A binder for this site on a universal stress protein from Betaproteobacteria has to satisfy several kinds of chemistry at once. A strand offers backbone groups for hydrogen bonding, while the helices and loops around it mix hydrophobic side chains with charged ones. Covering the hydrophobic groups is generally favorable, but any polar group stripped of water needs a new partner.

The target sequence is: MFKHLLVPVDGSDVSKKSLKKVAELAKADGAAVTLVYVSDPMPPMVYSDSTMGYGISAKEHKSACEAYAKDVFKKANTALGVAIKAKALHIGNANLAEGILDGAKKAKADVIVMASHKRTGLKGILLGSETHEVIVHSKLPVLVLG

The starting design, a minibinder of 75 residues, is: MEKEKLKLEGIIIRKLNGKKYPFFLFILTIKGKKKPVIFVVDEKEAKELEKKYKKKIKELKKKKEKDLTLEDIFN

A model of the two together, with the target as the first chain:
């Protein structure tokens, strides 16, 4: 079975519900858990006059992302429960799929667990675009929780 | 723009916290590369998948395949 789960989290209720299943799976397999949160890149900014510069600096953007990531990890650990001691990994300034894959490499995970919405359609299971992108580029198996 | 194919390769029943969860084991083929994907579904989705893949599931049962391990499927 799997020994190290990489689990993307985003603070949503869907992510929270999936983390209960992650905890059950990790307990059953004796697996380590690494939670990953990926922050979007800083948006481009147009500056016409620096004396009016109330734009967000790179430092302010990073600090805001780190503060939000801390809250996301706190909620995720609550959902996992006390029996699972997960590591937290924040990857900034990355596309979501790229950040997830980078996190899996850094954590040395052996499976990526996607807590995403999916639908059963006429031709089988329909995957969200993020989950599809992770599967396409992953060298690891991808486990999709509903 | 190659067409993707998702093929059911097996079903494993795992018991987690006293409840049984079907793990549907798929291979997604894209541009000639095979990608293992595992779906853990609720009862409603499981019934839909069993209906959609009824013929393949019947074939898997006839081969006397017990629960396949994830290593057996992903090598």
């Amino acid at each position: 079975m799997f020994k190290h789960l990489l689990v993307p989290v985003d603070g949503s209720d869907v992510s929270k519900k999936s983390l209960k299943k992650v905890a059950e799976l990790a307990k059953a397999d004796g697996a380590a858990v690494t939670l990953v949160y990926v922050s979007d890149p800083m948006p481009p900014m147009v500056y016409s006059d620096s004396t009016m510069g109330y734009g967000i600096s790179a430092k302010e953007h990073k600090s805001a992302c780190e503060a939000y990531a801390k809250d996301v990890f706190k909620k995720a650990n609550t959902a996992l429960g006390v029996a699972i001691k997960a590591k937290a990994l924040h990857i900034g300034n990355a596309n979501l799929a790229e950040g997830i894959l980078d996190g899996a490499k850094k954590a040395k995970a052996d499976v990526i667990v996607m807590a995403s919405h999916k639908r059963t359609g006429l031709k089988g299971i329909l995957l969200g675009s993020e989950t599809h992108e992770v599967i396409v580029h992953s060298k690891l198996p991808v486990l999709v929780l509903g | 723009m190659e067409k993707e194919k998702l093929k059911l390769e097996g079903i494993i029943i795992r018991k987690l916290n006293g409840k049984k969860y079907p793990f549907f084991l798929f291979i997604l083929t894209i541009k000639g590369k095979k990608k293992p994907v595992i779906f853990v579904v609720d009862e409603k989705e499981a019934k839909e998948l069993e209906k959609k893949y009824k013929k393949k599931i019947k074939e898997l049962k006839k081969k006397k395949e017990k629960d396949l391990t994830l290593e057996d499927i992903f090598n």

All structures and changes in binding described here are computed predictions, with no measurement to confirm them.

In the starting model, the binder's third strand pairs with target V142, V144 and G146 through backbone hydrogen bonds, and side chains from its other strands and its helices reach the surrounding surface. Each round applies one or more swaps to the best design so far. Swaps always refer to the binder, and target residues are identified as such.

## Round 1: L6F

If the binder takes on L6F, its engagement with the target is predicted to be preserved. L6, in the first strand, only grazes target I125, and the larger phenylalanine finds no lasting contact. Little seems to be gained or lost, and the starting design stays.

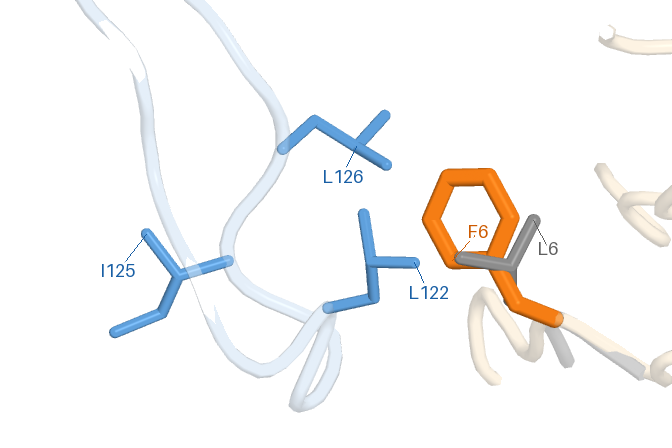
L6F near target L122, I125 and L126, with the old side chain gray, the new one orange and target residues blue. In every panel, a dashed line is a polar contact in that particular model; the text goes by what most predictions agree on, which may be fewer bonds.

## Round 2: R14Y

Judged against the best design so far, R14Y confers greatly diminished predicted binding. R14, in the binder's first strand, lies against target M1 and forms a salt bridge with target D29. Tyrosine carries no positive charge, and the variant cannot be placed reliably on the target. Loss of the charge pair is a plausible cause, and R14 stays.

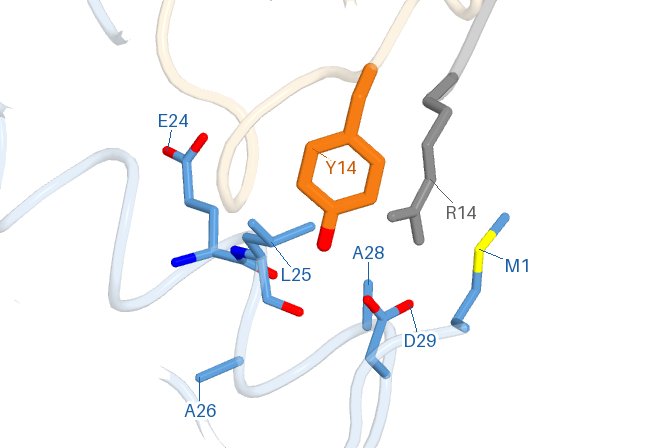
R14Y laid onto the earlier design's pose, near target M1, E24, L25, A28 and D29.

## Round 3: R14L

Against the target, the R14L form is predicted to perform far worse than the best design so far. Leucine can mimic the hydrocarbon stem of arginine but cannot pair with target D29, and again no dependable binding arrangement emerges. Hydrophobic bulk appears insufficient here, and the swap is discarded.

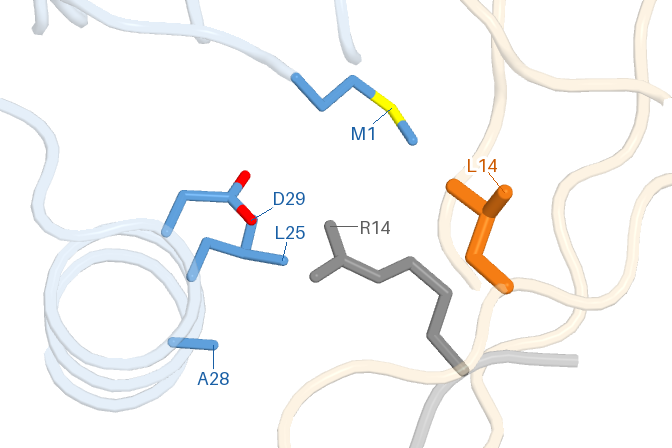
R14L with target M1, L25, A28 and D29.

## Round 4: P36K

If the binder takes on P36K, its engagement is expected to be enhanced. At this third-strand position, proline and lysine both rest against target P141 and share a backbone hydrogen bond with target V142. Elsewhere, binder L16 gains contact with target L25.

The unchanged local contacts do not explain the gain. Proline restricts the backbone and lacks an amide hydrogen, so lysine may allow a more regular strand. P36K is carried forward.

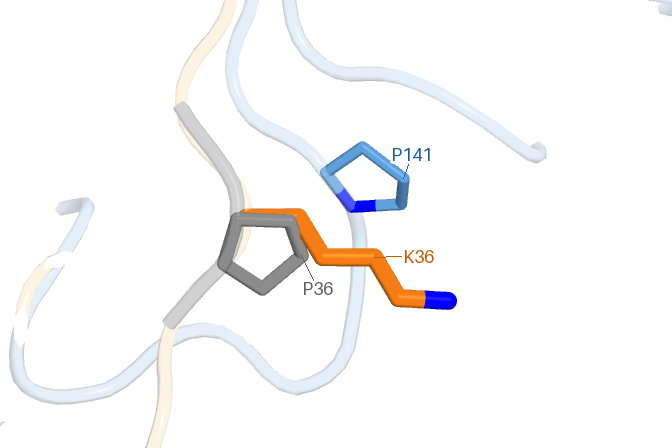
P36K beside target P141.

## Round 5: L16V+V41L

Judged against the best design so far, L16V+V41L confers much weaker modelled binding. In the first strand, L16 meets target L25, whereas the shorter valine meets target E24 and A28. Loop residue V41 has no stable contact, and leucine there only brushes target K21.

Binder L28 and F74 gain contacts, but N17 leaves target E24, K36 leaves target P141, and K35 loses its hydrogen bond to target V136. The trade appears unfavorable, though neither swap can be blamed individually. Both are dropped.

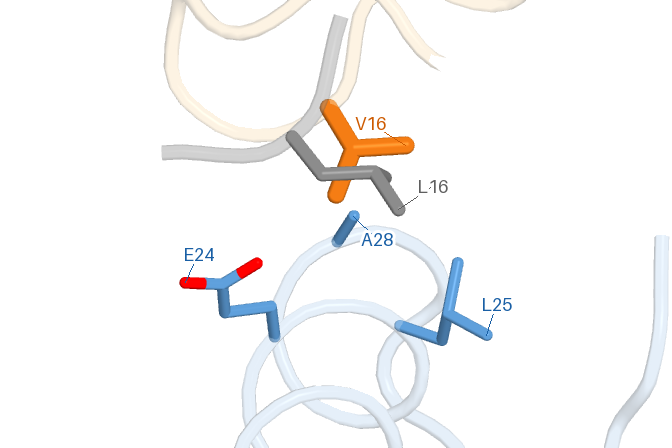
L16V with target E24, L25 and A28.

## Round 6: R14I+I30W

The R14I+I30W form is predicted to perform far worse than the best design so far. In the second strand, tryptophan keeps the contact of I30 with target V136, adds packing against target H132 and E133, and hydrogen-bonds to that histidine. Isoleucine at position 14, however, gives up target M1 and the salt bridge to target D29.

The binder shifts, gaining a salt bridge from K31 to target E133 while losing contacts with target E24 and I125. The earlier swaps at position 14 make the missing arginine the likelier cause, but I30W is not tested alone. Neither swap is kept.

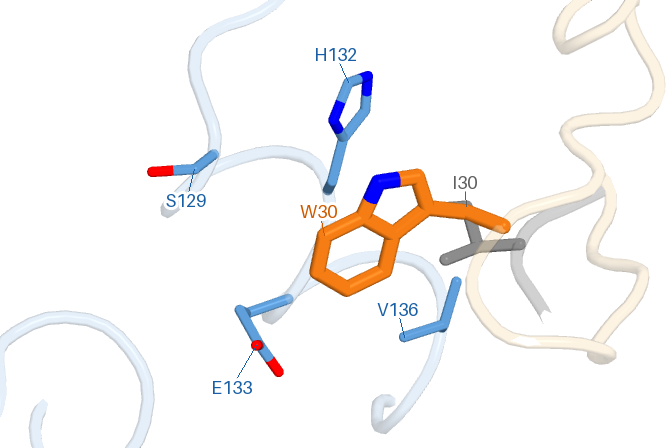
I30W near target S129, H132, E133 and V136, with the old binder laid onto the new pose.

## Round 7: N17H

If the binder takes on N17H, its engagement is predicted to be severely impaired. N17 sits in a loop against target E24, while histidine only skims target E24 and K27. The ring may fit this loop less well than the compact amide, although so small a contact change does not fully explain the loss. N17 stays.

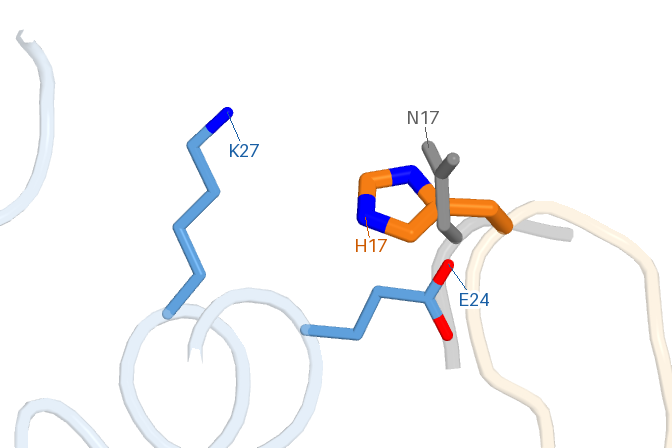
N17H beside target E24 and K27.

## Round 8: F23I

Judged against the best design so far, F23I confers sharply diminished computed binding. F23, in the second strand, presses against target L25, and the isoleucine variant has no trustworthy placement. Both residues are hydrophobic, which suggests that the reach or flat shape of the ring matters. F23 is retained.

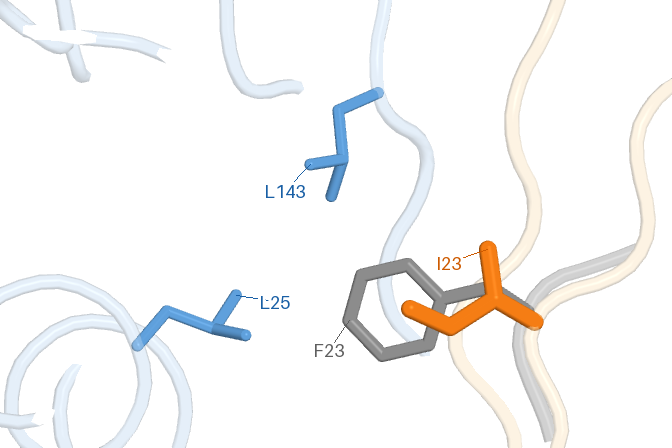
F23I with target L25 and L143.

## Round 9: L6F+E48N

The L6F+E48N form is expected to perform on a par with the best design so far. L6 now contacts target I125, and phenylalanine extends this to target L127. In the first helix, asparagine settles against target G121, which E48 scarcely reaches, and binder F39 also picks up target K118. The additional contacts bring no evident benefit, and neither swap is adopted.

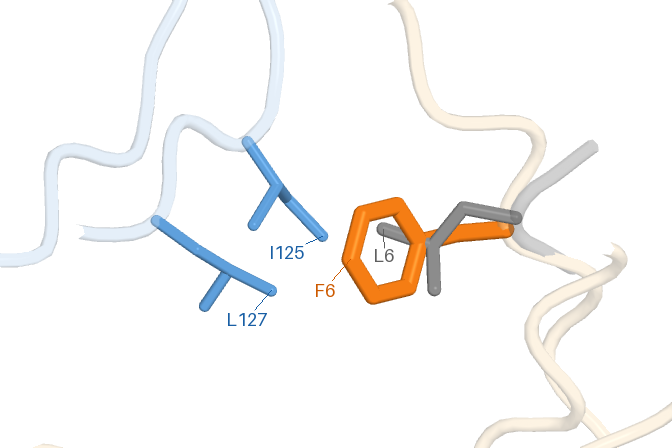
L6F with target I125 and L127.

## Round 10: E48W

If the binder takes on E48W, its predicted engagement is preserved. Where glutamate only grazes target G121, the broad indole ring lies against target loop residues K123 and G124. Packing against a potentially flexible loop may yield little by itself. The best design so far is unchanged.

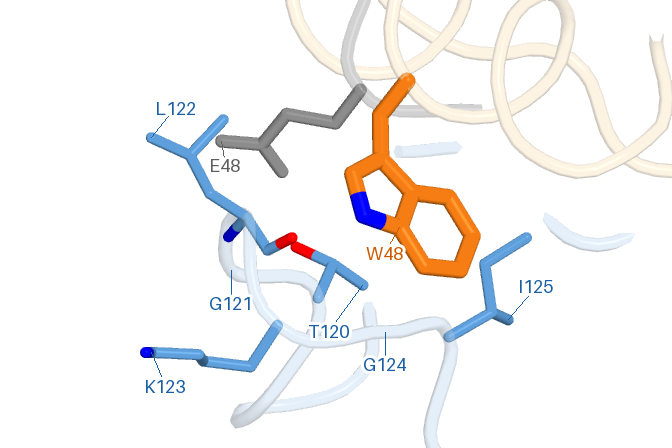
E48W beside the target segment from T120 to I125.

## Round 11: E48W+I57K

Judged against the best design so far, E48W+I57K confers improved predicted binding. W48 replaces a glancing contact with target G121 by packing against target K123, G124 and I125. Position 57, also in the first helix, has no persistent target contact before or after. Binder E45 gains a salt bridge to target K118 and L70 reaches target L127 and H132, while E4 leaves target H132 and F26 leaves target I125.

Because E48W alone is neutral, I57K appears to contribute, either independently or together with the tryptophan. Its effect is presumably indirect, perhaps through a water-seeking lysine changing how the helix sits. Both swaps are carried forward.

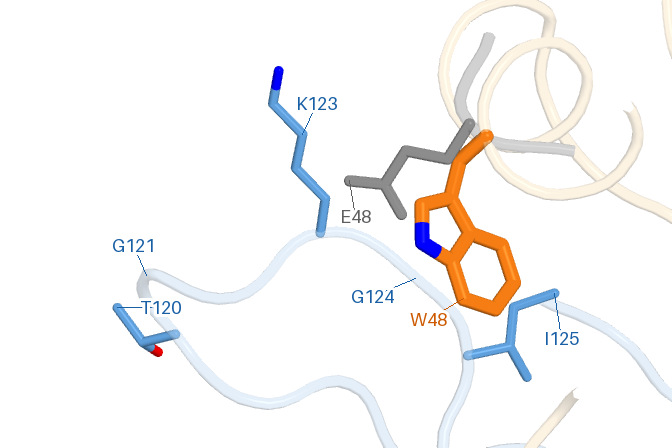
E48W with target T120, G121, K123, G124 and I125.

## Round 12: F39I

Against the target, the F39I form is predicted to match the best design so far. F39, in the third strand, touches target I125, L127 and V144, and isoleucine keeps only the last. Binder W48 also loses target I125, and L70 loses target L127. Some packing against this target loop therefore seems dispensable, but without a gain F39 stays.

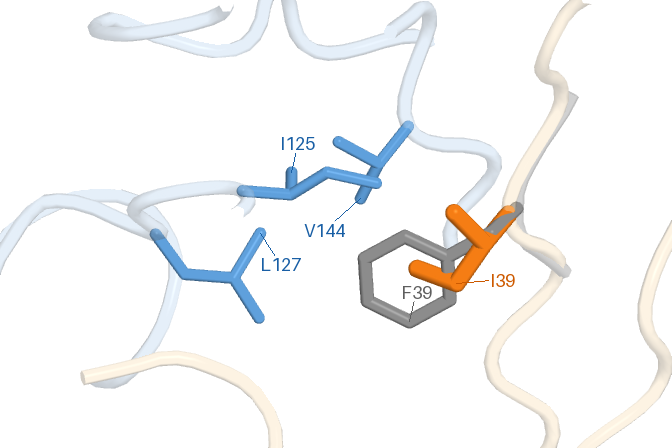
F39I with target I125, L127 and V144.

## Round 13: I38V

If the binder takes on I38V, its engagement is expected to hold steady. The shorter side chain loses target F2 but still meets target L143, and the backbone hydrogen bonds to target V142 and V144 persist. These may be what matters most at this third-strand position. The swap is not adopted.

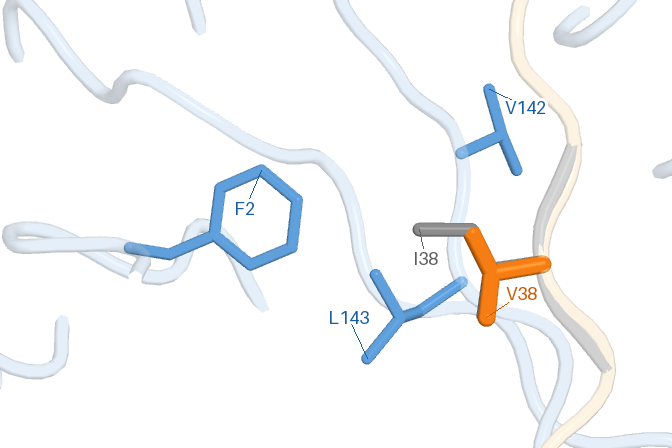
I38V with target F2, V142 and L143.

## Round 14: F74Y

Judged against the best design so far, F74Y confers diminished modelled binding. F74, in the second helix, lies against target I125 and L127, whereas tyrosine retains only the leucine contact. The added hydroxyl probably suits this hydrophobic patch poorly, since removing it from water is costly without a partner. F74 stays.

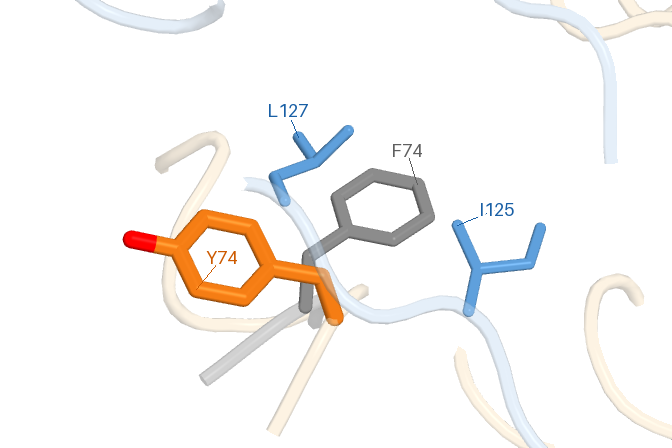
F74Y beside target I125 and L127.

## Round 15: R14I

The R14I form is predicted to perform far worse than the best design so far. Isoleucine makes no lasting contact, so the salt bridge to target D29 disappears, and the one between binder E45 and target K118 goes too. Tested alone, this swap supports the inference that R14I could account for the loss in round 6. R14 is retained.

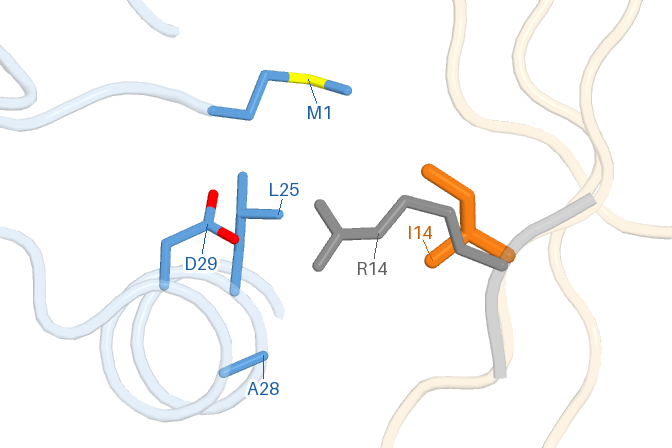
R14I with target M1, L25, A28 and D29.

## Round 16: V40M

If the binder takes on V40M, its engagement is predicted to be enhanced. Methionine preserves the third strand's backbone hydrogen bonds to target V144 and G146 and the packing against target L145. It gives up target L143, which binder F23 now contacts. Binder N75 gains a backbone hydrogen bond to target R119, while L70 loses target L127.

The flexible, unbranched side chain may let its neighbors settle more favorably. V40M is carried forward.

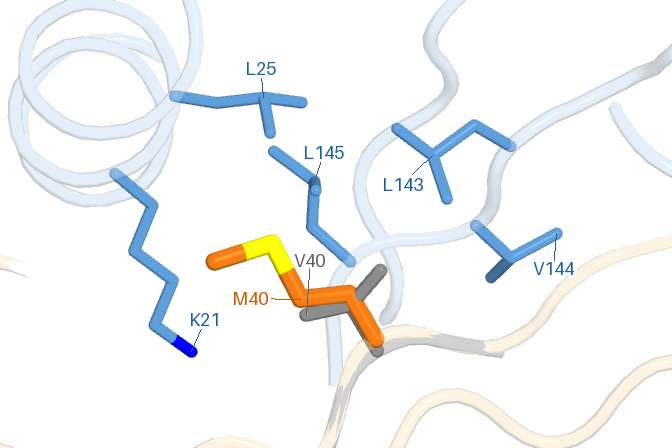
V40M with target K21, L25, L143, V144 and L145.

## Round 17: R14H+M40Y

Judged against the best design so far, R14H+M40Y confers greatly diminished predicted binding. Histidine, shorter than arginine and mostly uncharged, loses the salt bridge to target D29. Tyrosine reaches target K21 and L25 as well as L145, but forfeits the backbone hydrogen bond to target G146.

The binder shifts, breaking hydrogen bonds from Y21 to target E24 and from W48 to target K123. The loss fits every other swap at position 14, so the effect of the tyrosine remains uncertain. Both swaps are dropped.

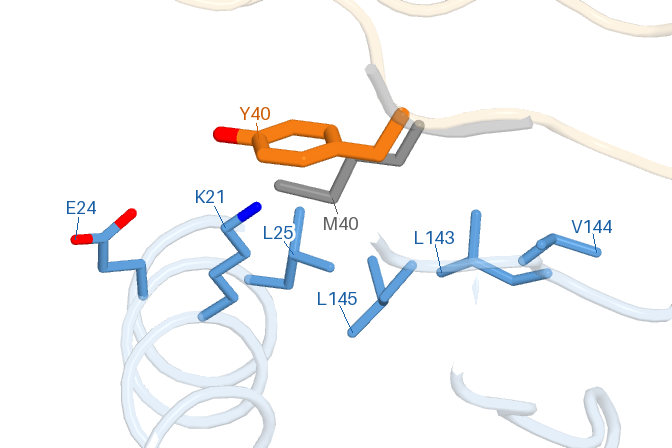
M40Y with target K21, E24, L25 and L143 to L145.

## Round 18: Y21H+M40S

The Y21H+M40S form is expected to perform far worse than the best design so far. Y21, in the second strand, hydrogen-bonds to target E24, which the shorter histidine hardly reaches. Serine at position 40 keeps the backbone pairing but loses the packing against target L145. Either loss, or both, could be responsible, and neither swap is kept.

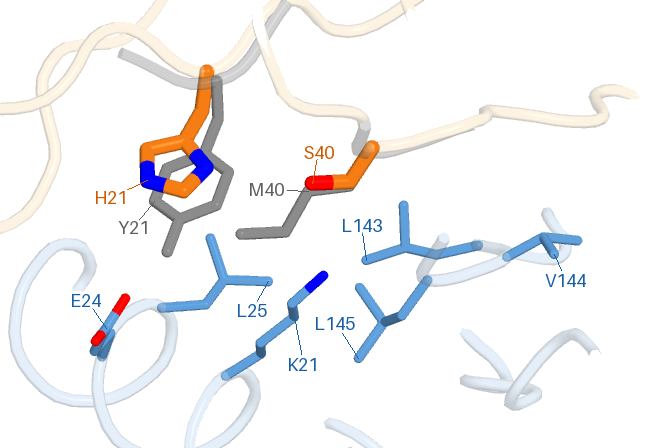
M40S and Y21H with target K21, E24, L25 and L143 to L145.

## Round 19: V37N

If the binder takes on V37N, its engagement is predicted to be severely impaired. V37 rests against target I135 from within the third strand, and the variant yields no reliable complex. Asparagine is polar and favors strands less than valine does, so it may disturb both packing and pairing. V37 stays.

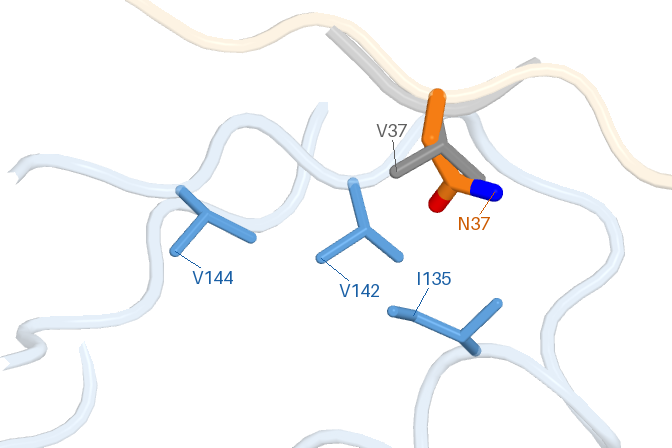
V37N with target I135, V142 and V144.

## What the target asks of a binder

The best design overall carries P36K+V40M+E48W+I57K. It is predicted to bind far better than the starting design, and its interface is modelled with confidence.

Its sequence is: MEKEKLKLEGIIIRKLNGKKYPFFLFILTIKGKKKKVIFMVDEKEAKWLEKKYKKKKKELKKKKEKDLTLEDIFN

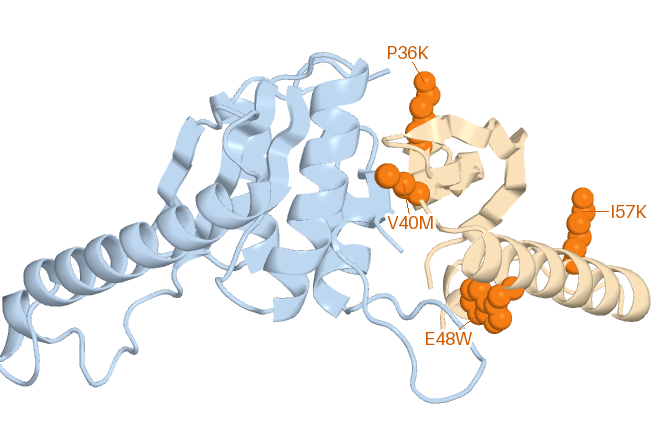
The final complex, with the target pale blue, the binder pale orange and side chains that differ from the start as orange spheres.

The predictions favor a binder strand that pairs with target V142, V144 and G146 through positions 36, 38 and 40. Along it, they prefer lysine to proline at 36, hydrophobic valine at 37 against target I135, and methionine at 40 against target L145. Positions 38 and 39 each tolerate a somewhat smaller hydrophobic residue.

Around this strand, they favor arginine at binder position 14 for target D29, asparagine at 17, and phenylalanine at 23 and 74 against hydrophobic patches. W48 beside the target loop is favored in company with K57. Binder L16 and Y21, facing target L25 and E24 respectively, also seem worth keeping, although that evidence comes only from paired swaps.

The predictions disfavor removing the charge at binder position 14, replacing the ring at 23 with a branched side chain, and adding polar groups at 37 or 74. They give little reason to add bulk merely to gain contacts, especially when an existing salt bridge or backbone hydrogen bond is lost in the exchange.